The target is a bacterial restriction endonuclease subunit S.

Target sequence: MSKLDDLIREYCPNGVEYKTVDQICDYVDYRGKTPNKTESGIQLVTAKNIKSGYIDYAISKEYVSKKDYDIVMKRGKPKLGDVLITTEAPCGNVAQVDKTDIALAQRVIKYRSKSPNYSNDFLKYVFLSKNFQDQLKRASTGATVKGIKGKKLNKLLIPVRAYSRAYSRAYS

Starting minibinder sequence: MSLFEEFLEALEEFVSEKSAADSAYARRMIRDARRSAERFREAAENGEISSPDALFQFLSFAQILKERIEEFVKARRRR

Folding the sequences together gives this model.
Amino acid sequence: MSKLDDLIREYCPNGVEYKTVDQICDYVDYRGKTPNKTESGIQLVTAKNIKSGYIDYAISKEYVSKKDYDIVMKRGKPKLGDVLITTEAPCGNVAQVDKTDIALAQRVIKYRSKSPNYSNDFLKYVFLSKNFQDQLKRASTGATVKGIKGKKLNKLLIPVRAYSRAYSRAYS
Amino acid sequence: MSLFEEFLEALEEFVSEKSAADSAYARRMIRDARRSAERFREAAENGEISSPDALFQFLSFAQILKERIEEFVKARRRR
Repeated sequence: MSKLDDLIREYCPNGVEYKTVDQICDYVDYRGKTPNKTESGIQLVTAKNIKSGYIDYAISKEYVSKKDYDIVMKRGKPKLGDVLITTEAPCGNVAQVDKTDIALAQRVIKYRSKSPNYSNDFLKYVFLSKNFQDQLKRASTGATVKGIKGKKLNKLLIPVRAYSRAYSRAYS
Repeated sequence: MSLFEEFLEALEEFVSEKSAADSAYARRMIRDARRSAERFREAAENGEISSPDALFQFLSFAQILKERIEEFVKARRRR
């Protein structure tokens, strides 16, 4: 048994409270018309670029013009640390925004914690977790093209805190 | 040594014991872990998150990383 296992066991709480994604996060679903692409400009990050935990800017190099940027991003612009998840083709890849001069496109939803006690770094790893990925797979539809609608994704459950008996009583 | 640093050292040792330290995947996850632990510590010190919630989030985070490393090693062995 590793030292990591020992530390986790020593500090692990007895129970975990869950809430829905939309109880904890603001979100922007970029589903809609594909933006006009240009040969240069602000890089368009699509589902092709979003990998398991990071954005690969080299795998696809598509752009929108600076002129079109505000229109394309009118639903909301990315901020550092925002969590991106793909909704189809593939479904369930997760990354964090690591630079803000990007545009976002269809099949991507951007999440940002609205809870001061819930960090975006944690949210990324919760979305990457086996528990959340299993929920996502069970909620996915389509025999030929597997995907999830944003409304359904937003109702999936995320861990938010230990039950009060283990911690709240010590602090209440 | 802070509890966050104890967990980071244990995570790095875990990755090494699994013979995964030389993979780009594992190195990225360790780098992400260090950055995330620093952000959790800073948020707790600044009052942005309570100490119990920071501990909970870090423990959950550490367990998730352990699971992902285990799955990576398991998949690599099947090749």

All structures and changes in binding described here are computed predictions, not measurements.

## Variant 1: F14A/E48D

F14A/E48D scores level with the parent sequence, meaning the best design so far, here the starting one. In binder helix 1, Phe14 rests against target Ser2 and Leu4, whereas alanine only grazes Leu4. Binder loop residue 48 skims target Pro116 and Asn117 with either acidic side chain. Elsewhere, the salt bridge from binder Asp32 to target Lys124 disappears, while binder Tyr25 reaches target Tyr54. These changes may be minor or may offset one another, and neither edit is kept.

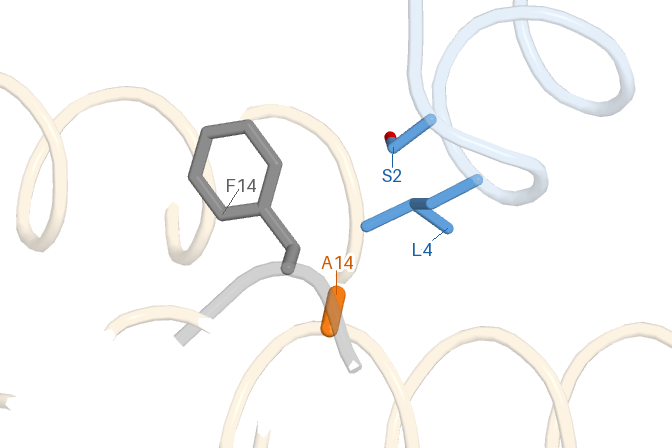
F14A beside target Ser2 and Leu4, with the old side chain in gray, the new one in orange and target residues in blue. In every panel, a dashed line is a polar contact in that particular model; a bond that most other predictions lack is treated as absent in the text.

## Variant 2: F7L/F56L

Predicted binding is essentially unchanged by F7L/F56L. Binder Phe7, in helix 1, covers target Leu4, Leu7, Ile8 and Tyr11, of which leucine retains only Leu7. In helix 3, binder Leu56 gives up target Pro13, Val16, Phe122, Pro159 and Val160, but stays against Arg161 and Ala162 and adds a backbone hydrogen bond to the latter. The contacts do not explain why so much lost packing is tolerated. The parent sequence stands.

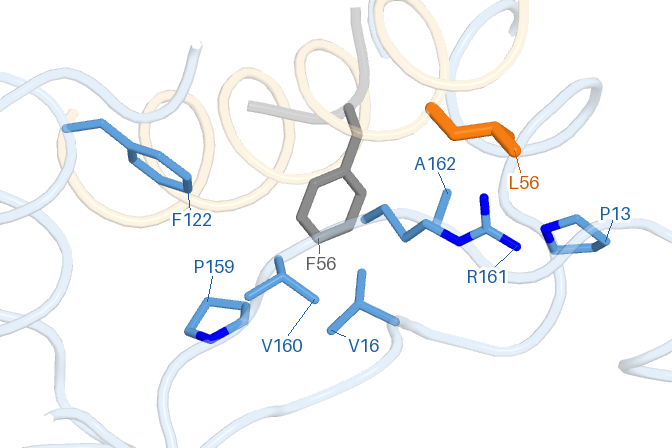
F56L with target Pro13, Val16, Phe122 and Pro159 through Ala162.

## Variant 3: E17S/A33W

E17S/A33W is neither superior nor inferior by the score and is not carried forward. Serine removes the faint contact between Glu17 of binder helix 1 and target Ser2. Tryptophan in helix 2 just brushes target Tyr125, where alanine had no lasting partner. Both positions seem too peripheral for these edits to matter.

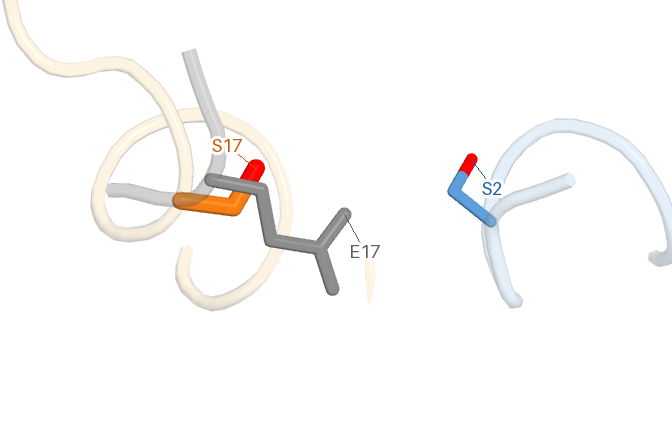
E17S near target Ser2.

## Variant 4: D32R/I64V

D32R/I64V is predicted to diminish binding and is discarded. In binder helix 2, Asp32 forms a salt bridge with target Lys124 and both packs against and hydrogen-bonds to Tyr125. Arginine loses these interactions and sets a positive charge beside the lysine. In helix 3, binder Ile64 lies across target Tyr125, Val126 and Ser129, but the shorter valine reaches only Ser129. Charge repulsion and reduced hydrophobic cover are both plausible causes, and this variant cannot separate them.

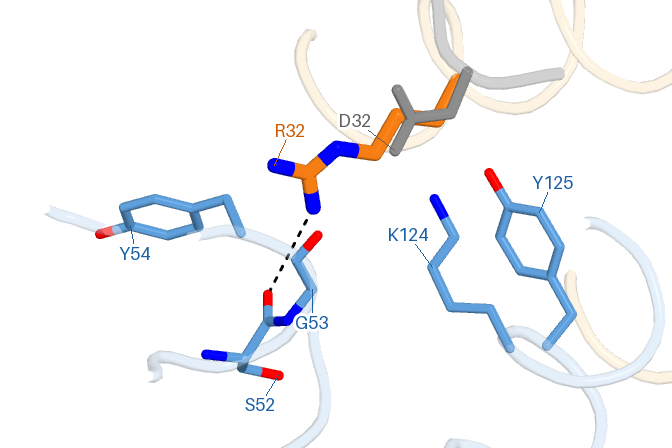
D32R with target Tyr54, Lys124 and Tyr125.

## Variant 5: E13D

E13D scores about the same as the parent sequence, which is retained. Glu13 of binder helix 1 only grazes target Lys3, and aspartate, one methylene shorter, has no steady partner. There is probably little interaction here to lose. Binder Asp32 also drops its hydrogen bond to target Tyr125 without an evident net cost.

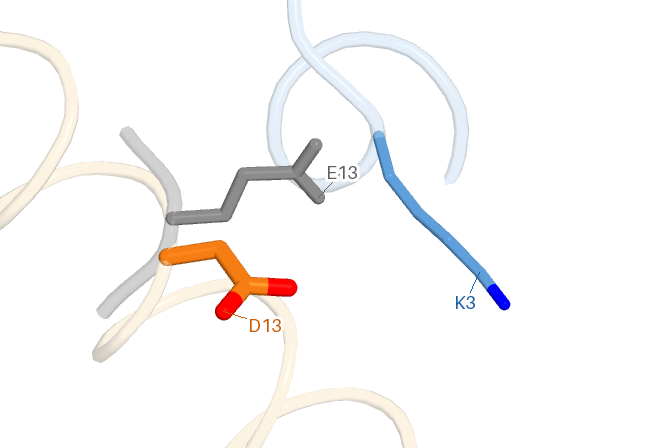
E13D near target Lys3.

## Variant 6: F56W/L59T

F56W/L59T scores above the parent sequence and replaces it. Both edits lie in binder helix 3. Tryptophan keeps target Pro13, Phe122, Pro159, Val160 and Arg161, and trades Val16 and Ala162 for packing and a backbone hydrogen bond with Tyr167. Binder Thr59 meets target Tyr11, as leucine did. The larger indole ring may suit this broad, mostly nonpolar patch, although the gain can be assigned only to the pair.

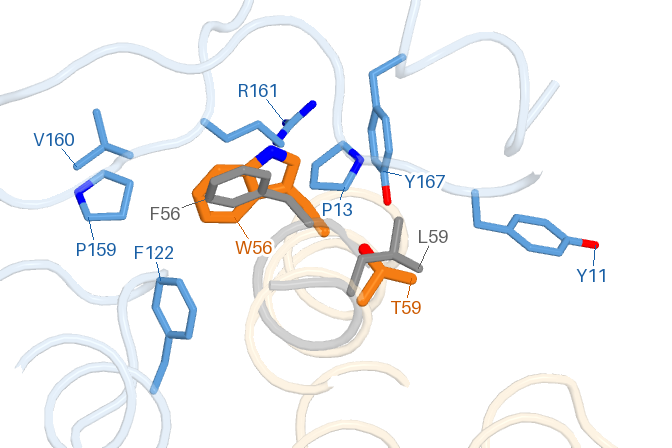
F56W/L59T with target Tyr11, Pro13, Phe122, Pro159 through Arg161 and Tyr167.

## Variant 7: S60I

S60I is predicted to boost binding and is carried forward. Ser60, one turn from Trp56 in binder helix 3, contacts only target Phe122. Isoleucine keeps that contact and extends to target Pro13 and Val16. Replacing a small polar side chain with a branched hydrocarbon probably fills this hydrophobic surface more completely, outweighing a lost hydrogen bond between binder Gln57 and target Ser119.

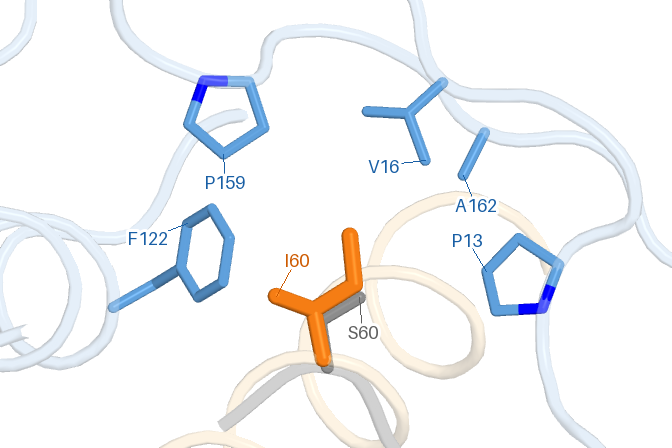
S60I with target Pro13, Val16, Phe122 and Pro159.

## Variant 8: S50N

S50N is inferior by the score, so serine stays. This binder loop position makes a backbone hydrogen bond with target Asn117 before and after the edit. The longer amide side chain finds no new partner, and the contacts leave the decline unexplained.

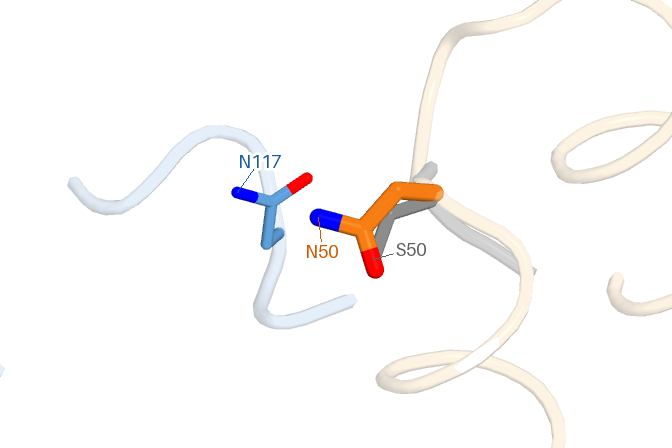
S50N beside target Asn117.

## Variant 9: R68L

R68L is superior by the score and joins the parent sequence. In binder helix 3, Arg68 leans on target Leu128, while leucine engages both Leu128 and Tyr125. A compact nonpolar side chain plausibly suits these neighbors better than a long, charged one that is costly to remove from water.

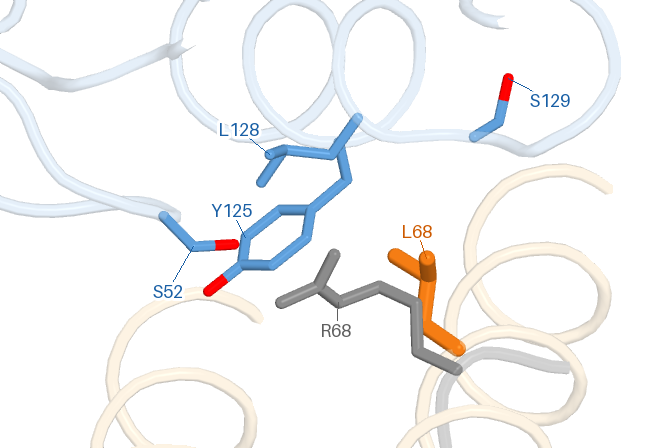
R68L with target Ser52, Tyr125, Leu128 and Ser129.

## Variant 10: D32E

With D32E, the design scores below the parent sequence, and the edit is dropped. Glutamate preserves the salt bridge to target Lys124 and no longer sits close to the like-charged Asp121. However, it loses aspartate's packing on target Asp121 and Tyr125 and its hydrogen bond to Tyr125, and binder Phe61 parts from target Phe122. Negative charge alone appears insufficient, and the shorter side chain may fit better here.

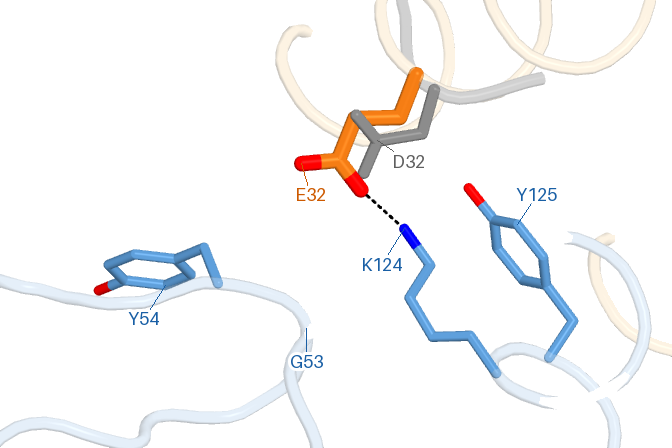
D32E near target Tyr54, Lys124 and Tyr125, with the old binder superimposed on the new pose.

## Variant 11: L68F

L68F is predicted to diminish binding, and leucine is retained. Phenylalanine maintains the contacts with target Tyr125 and Leu128 and adds Ser129, so lost contacts cannot account for the result. One possibility is that a rigid aromatic ring fits this spot less comfortably than leucine.

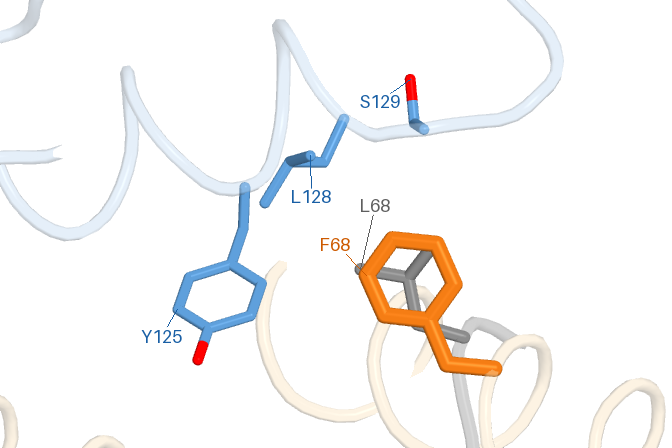
L68F with target Tyr125, Leu128 and Ser129.

## Variant 12: F7L/I49L

F7L/I49L scores below the parent sequence and is set aside. Leucine at binder position 7 holds target Leu7 and Tyr11 but releases Ile8, which binder Thr59 now contacts. In the binder loop, residue 49 packs against target Asn117 as either isoleucine or leucine. The cost could come from the missing ring, the altered branching in the loop, or both.

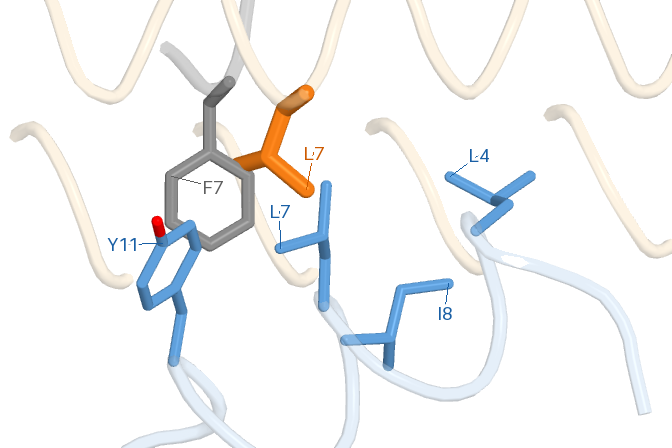
F7L with target Leu4, Leu7, Ile8 and Tyr11.

## Variant 13: F14L/P52A

F14L/P52A makes no appreciable difference to the score, and the parent sequence continues. Binder Leu14 only skims target Ser2 and Leu4, where phenylalanine packed against both. In binder helix 3, alanine removes the glancing contact of Pro52 with target Arg161. Together with variant 1, this suggests that position 14 does not require an aromatic ring.

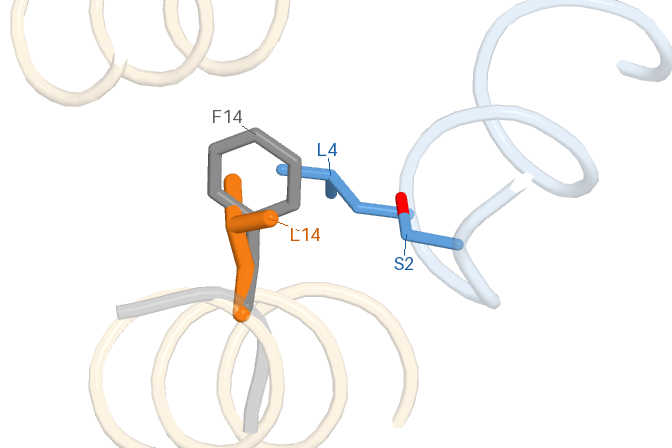
F14L beside target Ser2 and Leu4.

## Variant 14: Q63H/I64E

By the score, Q63H/I64E is inferior, and neither edit is kept. Histidine in binder helix 3 meets target Ile8, as glutamine did. Binder Glu64 retains target Ser129 but loses Tyr125 and Val126, a largely nonpolar surface that should suit a carboxylate poorly. Valine lost the same contacts in variant 4, which points to a role for Ile64, though each variant carries a second edit.

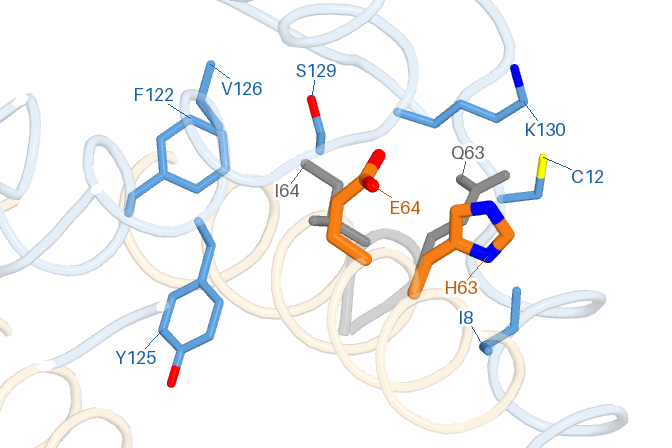
Q63H/I64E with target Ile8, Phe122, Tyr125, Val126 and Ser129.

## Variant 15: A10V

A10V scores below the parent sequence, so alanine remains. Ala10 of binder helix 1 sits against target Lys3 and Leu4, and valine also reaches target Leu7. Farther away, binder Met29 and Asp32 lose their hold on target Tyr125. Extra bulk at a close approach may shift how the binder sits, and valine also favors helices less than alanine does, but the contacts do not settle the cause.

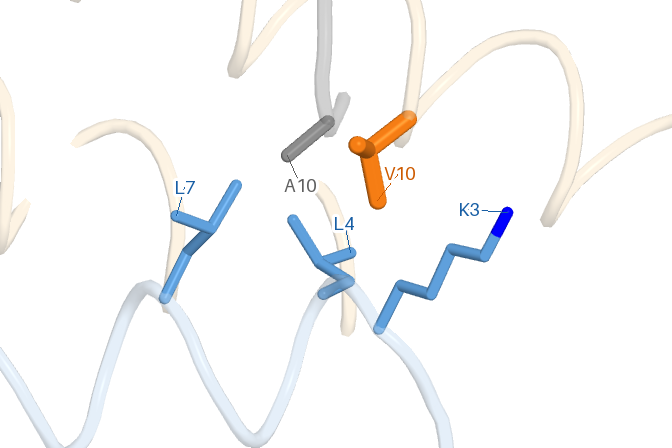
A10V with target Lys3, Leu4 and Leu7.

## Variant 16: P52K

P52K leaves predicted binding about where it was and is not adopted. Lysine, like proline, makes only marginal contact with target Arg161. Since alanine was also tolerated in variant 13, this binder position probably lies at the rim of the interface, where even an added positive charge can stay in solvent.

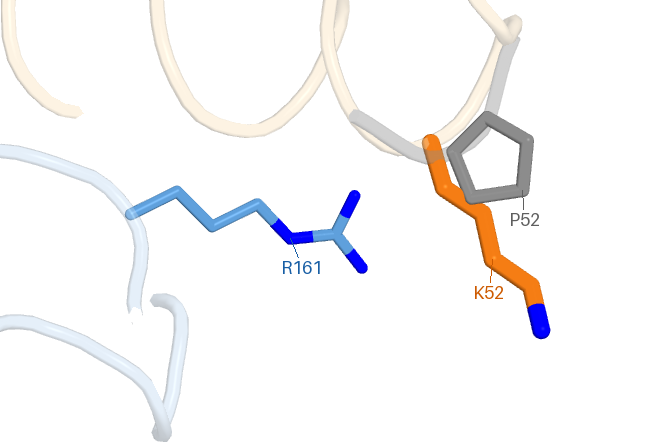
P52K near target Arg161.

## Variant 17: F7L/F61M

F7L/F61M is predicted to boost binding, and both edits are kept. Binder Leu7 contacts target Leu7 but gives up Ile8 and Tyr11. In helix 3, binder Met61 keeps target Tyr125 and releases Phe122. Binder Ser36 gains packing and a hydrogen bond with target Asp121, while binder Met29 and Asp32 leave target Tyr125, so that loss is not always harmful. F7L brought no gain in its earlier pairings, hinting that flexible methionine helps the helices settle, but neither edit is tested alone.

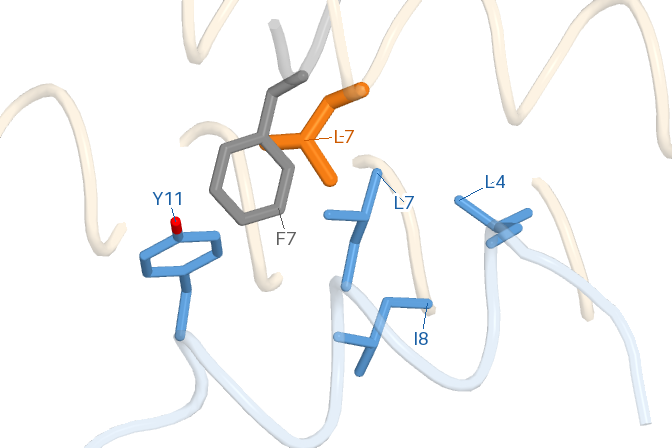
F7L with target Leu4, Leu7, Ile8 and Tyr11.

## Final design and target preferences

The best design is variant 17, which carries F7L/F56W/L59T/S60I/F61M/R68L and scores far above the starting sequence.

Final sequence: MSLFEELLEALEEFVSEKSAADSAYARRMIRDARRSAERFREAAENGEISSPDALWQFTIMAQILKELIEEFVKARRRR

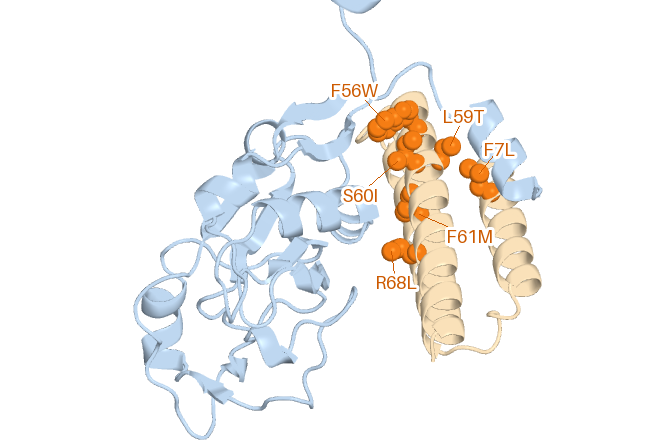
The final complex, with the target in pale blue, the binder in pale orange and side chains that differ from the start as orange spheres.

The predictions favor a largely hydrophobic face on binder helix 3. In the confidently modelled final interface, binder Trp56 spans target Pro13, Val16, Phe122 and Pro159 through Arg161, with binder Ile60 beside it on Phe122. Binder Met61, Ile64, Leu65 and Leu68 together cover target Tyr125, Val126, Leu128 and Ser129. The clearest evidence supports branched aliphatic side chains at positions 60 and 68, each tested alone. Trp56 with Thr59, and Met61 with Leu7, are supported only as pairs.

Around this core, the favored binder keeps a small Ala10 against target Lys3 and Leu4, a short acidic Asp32 opposite target Lys124, and Ser50 by target Asn117. Binder Arg39, Asp53 and Lys66 form modelled salt bridges with target Asp121, Arg161 and Asp5, respectively, though no variant tests them. Binder positions 13, 14, 17, 33, 48 and 52 appear tolerant of the edits tried.

The predictions disfavor valine at binder position 10, glutamate at 32, asparagine at 50 and phenylalanine at 68. Paired edits also argue against arginine at 32 and against shortening or charging Ile64. Overall, they favor side chains matched in size and polarity to the local surface, since added contacts alone do not reliably improve predicted binding.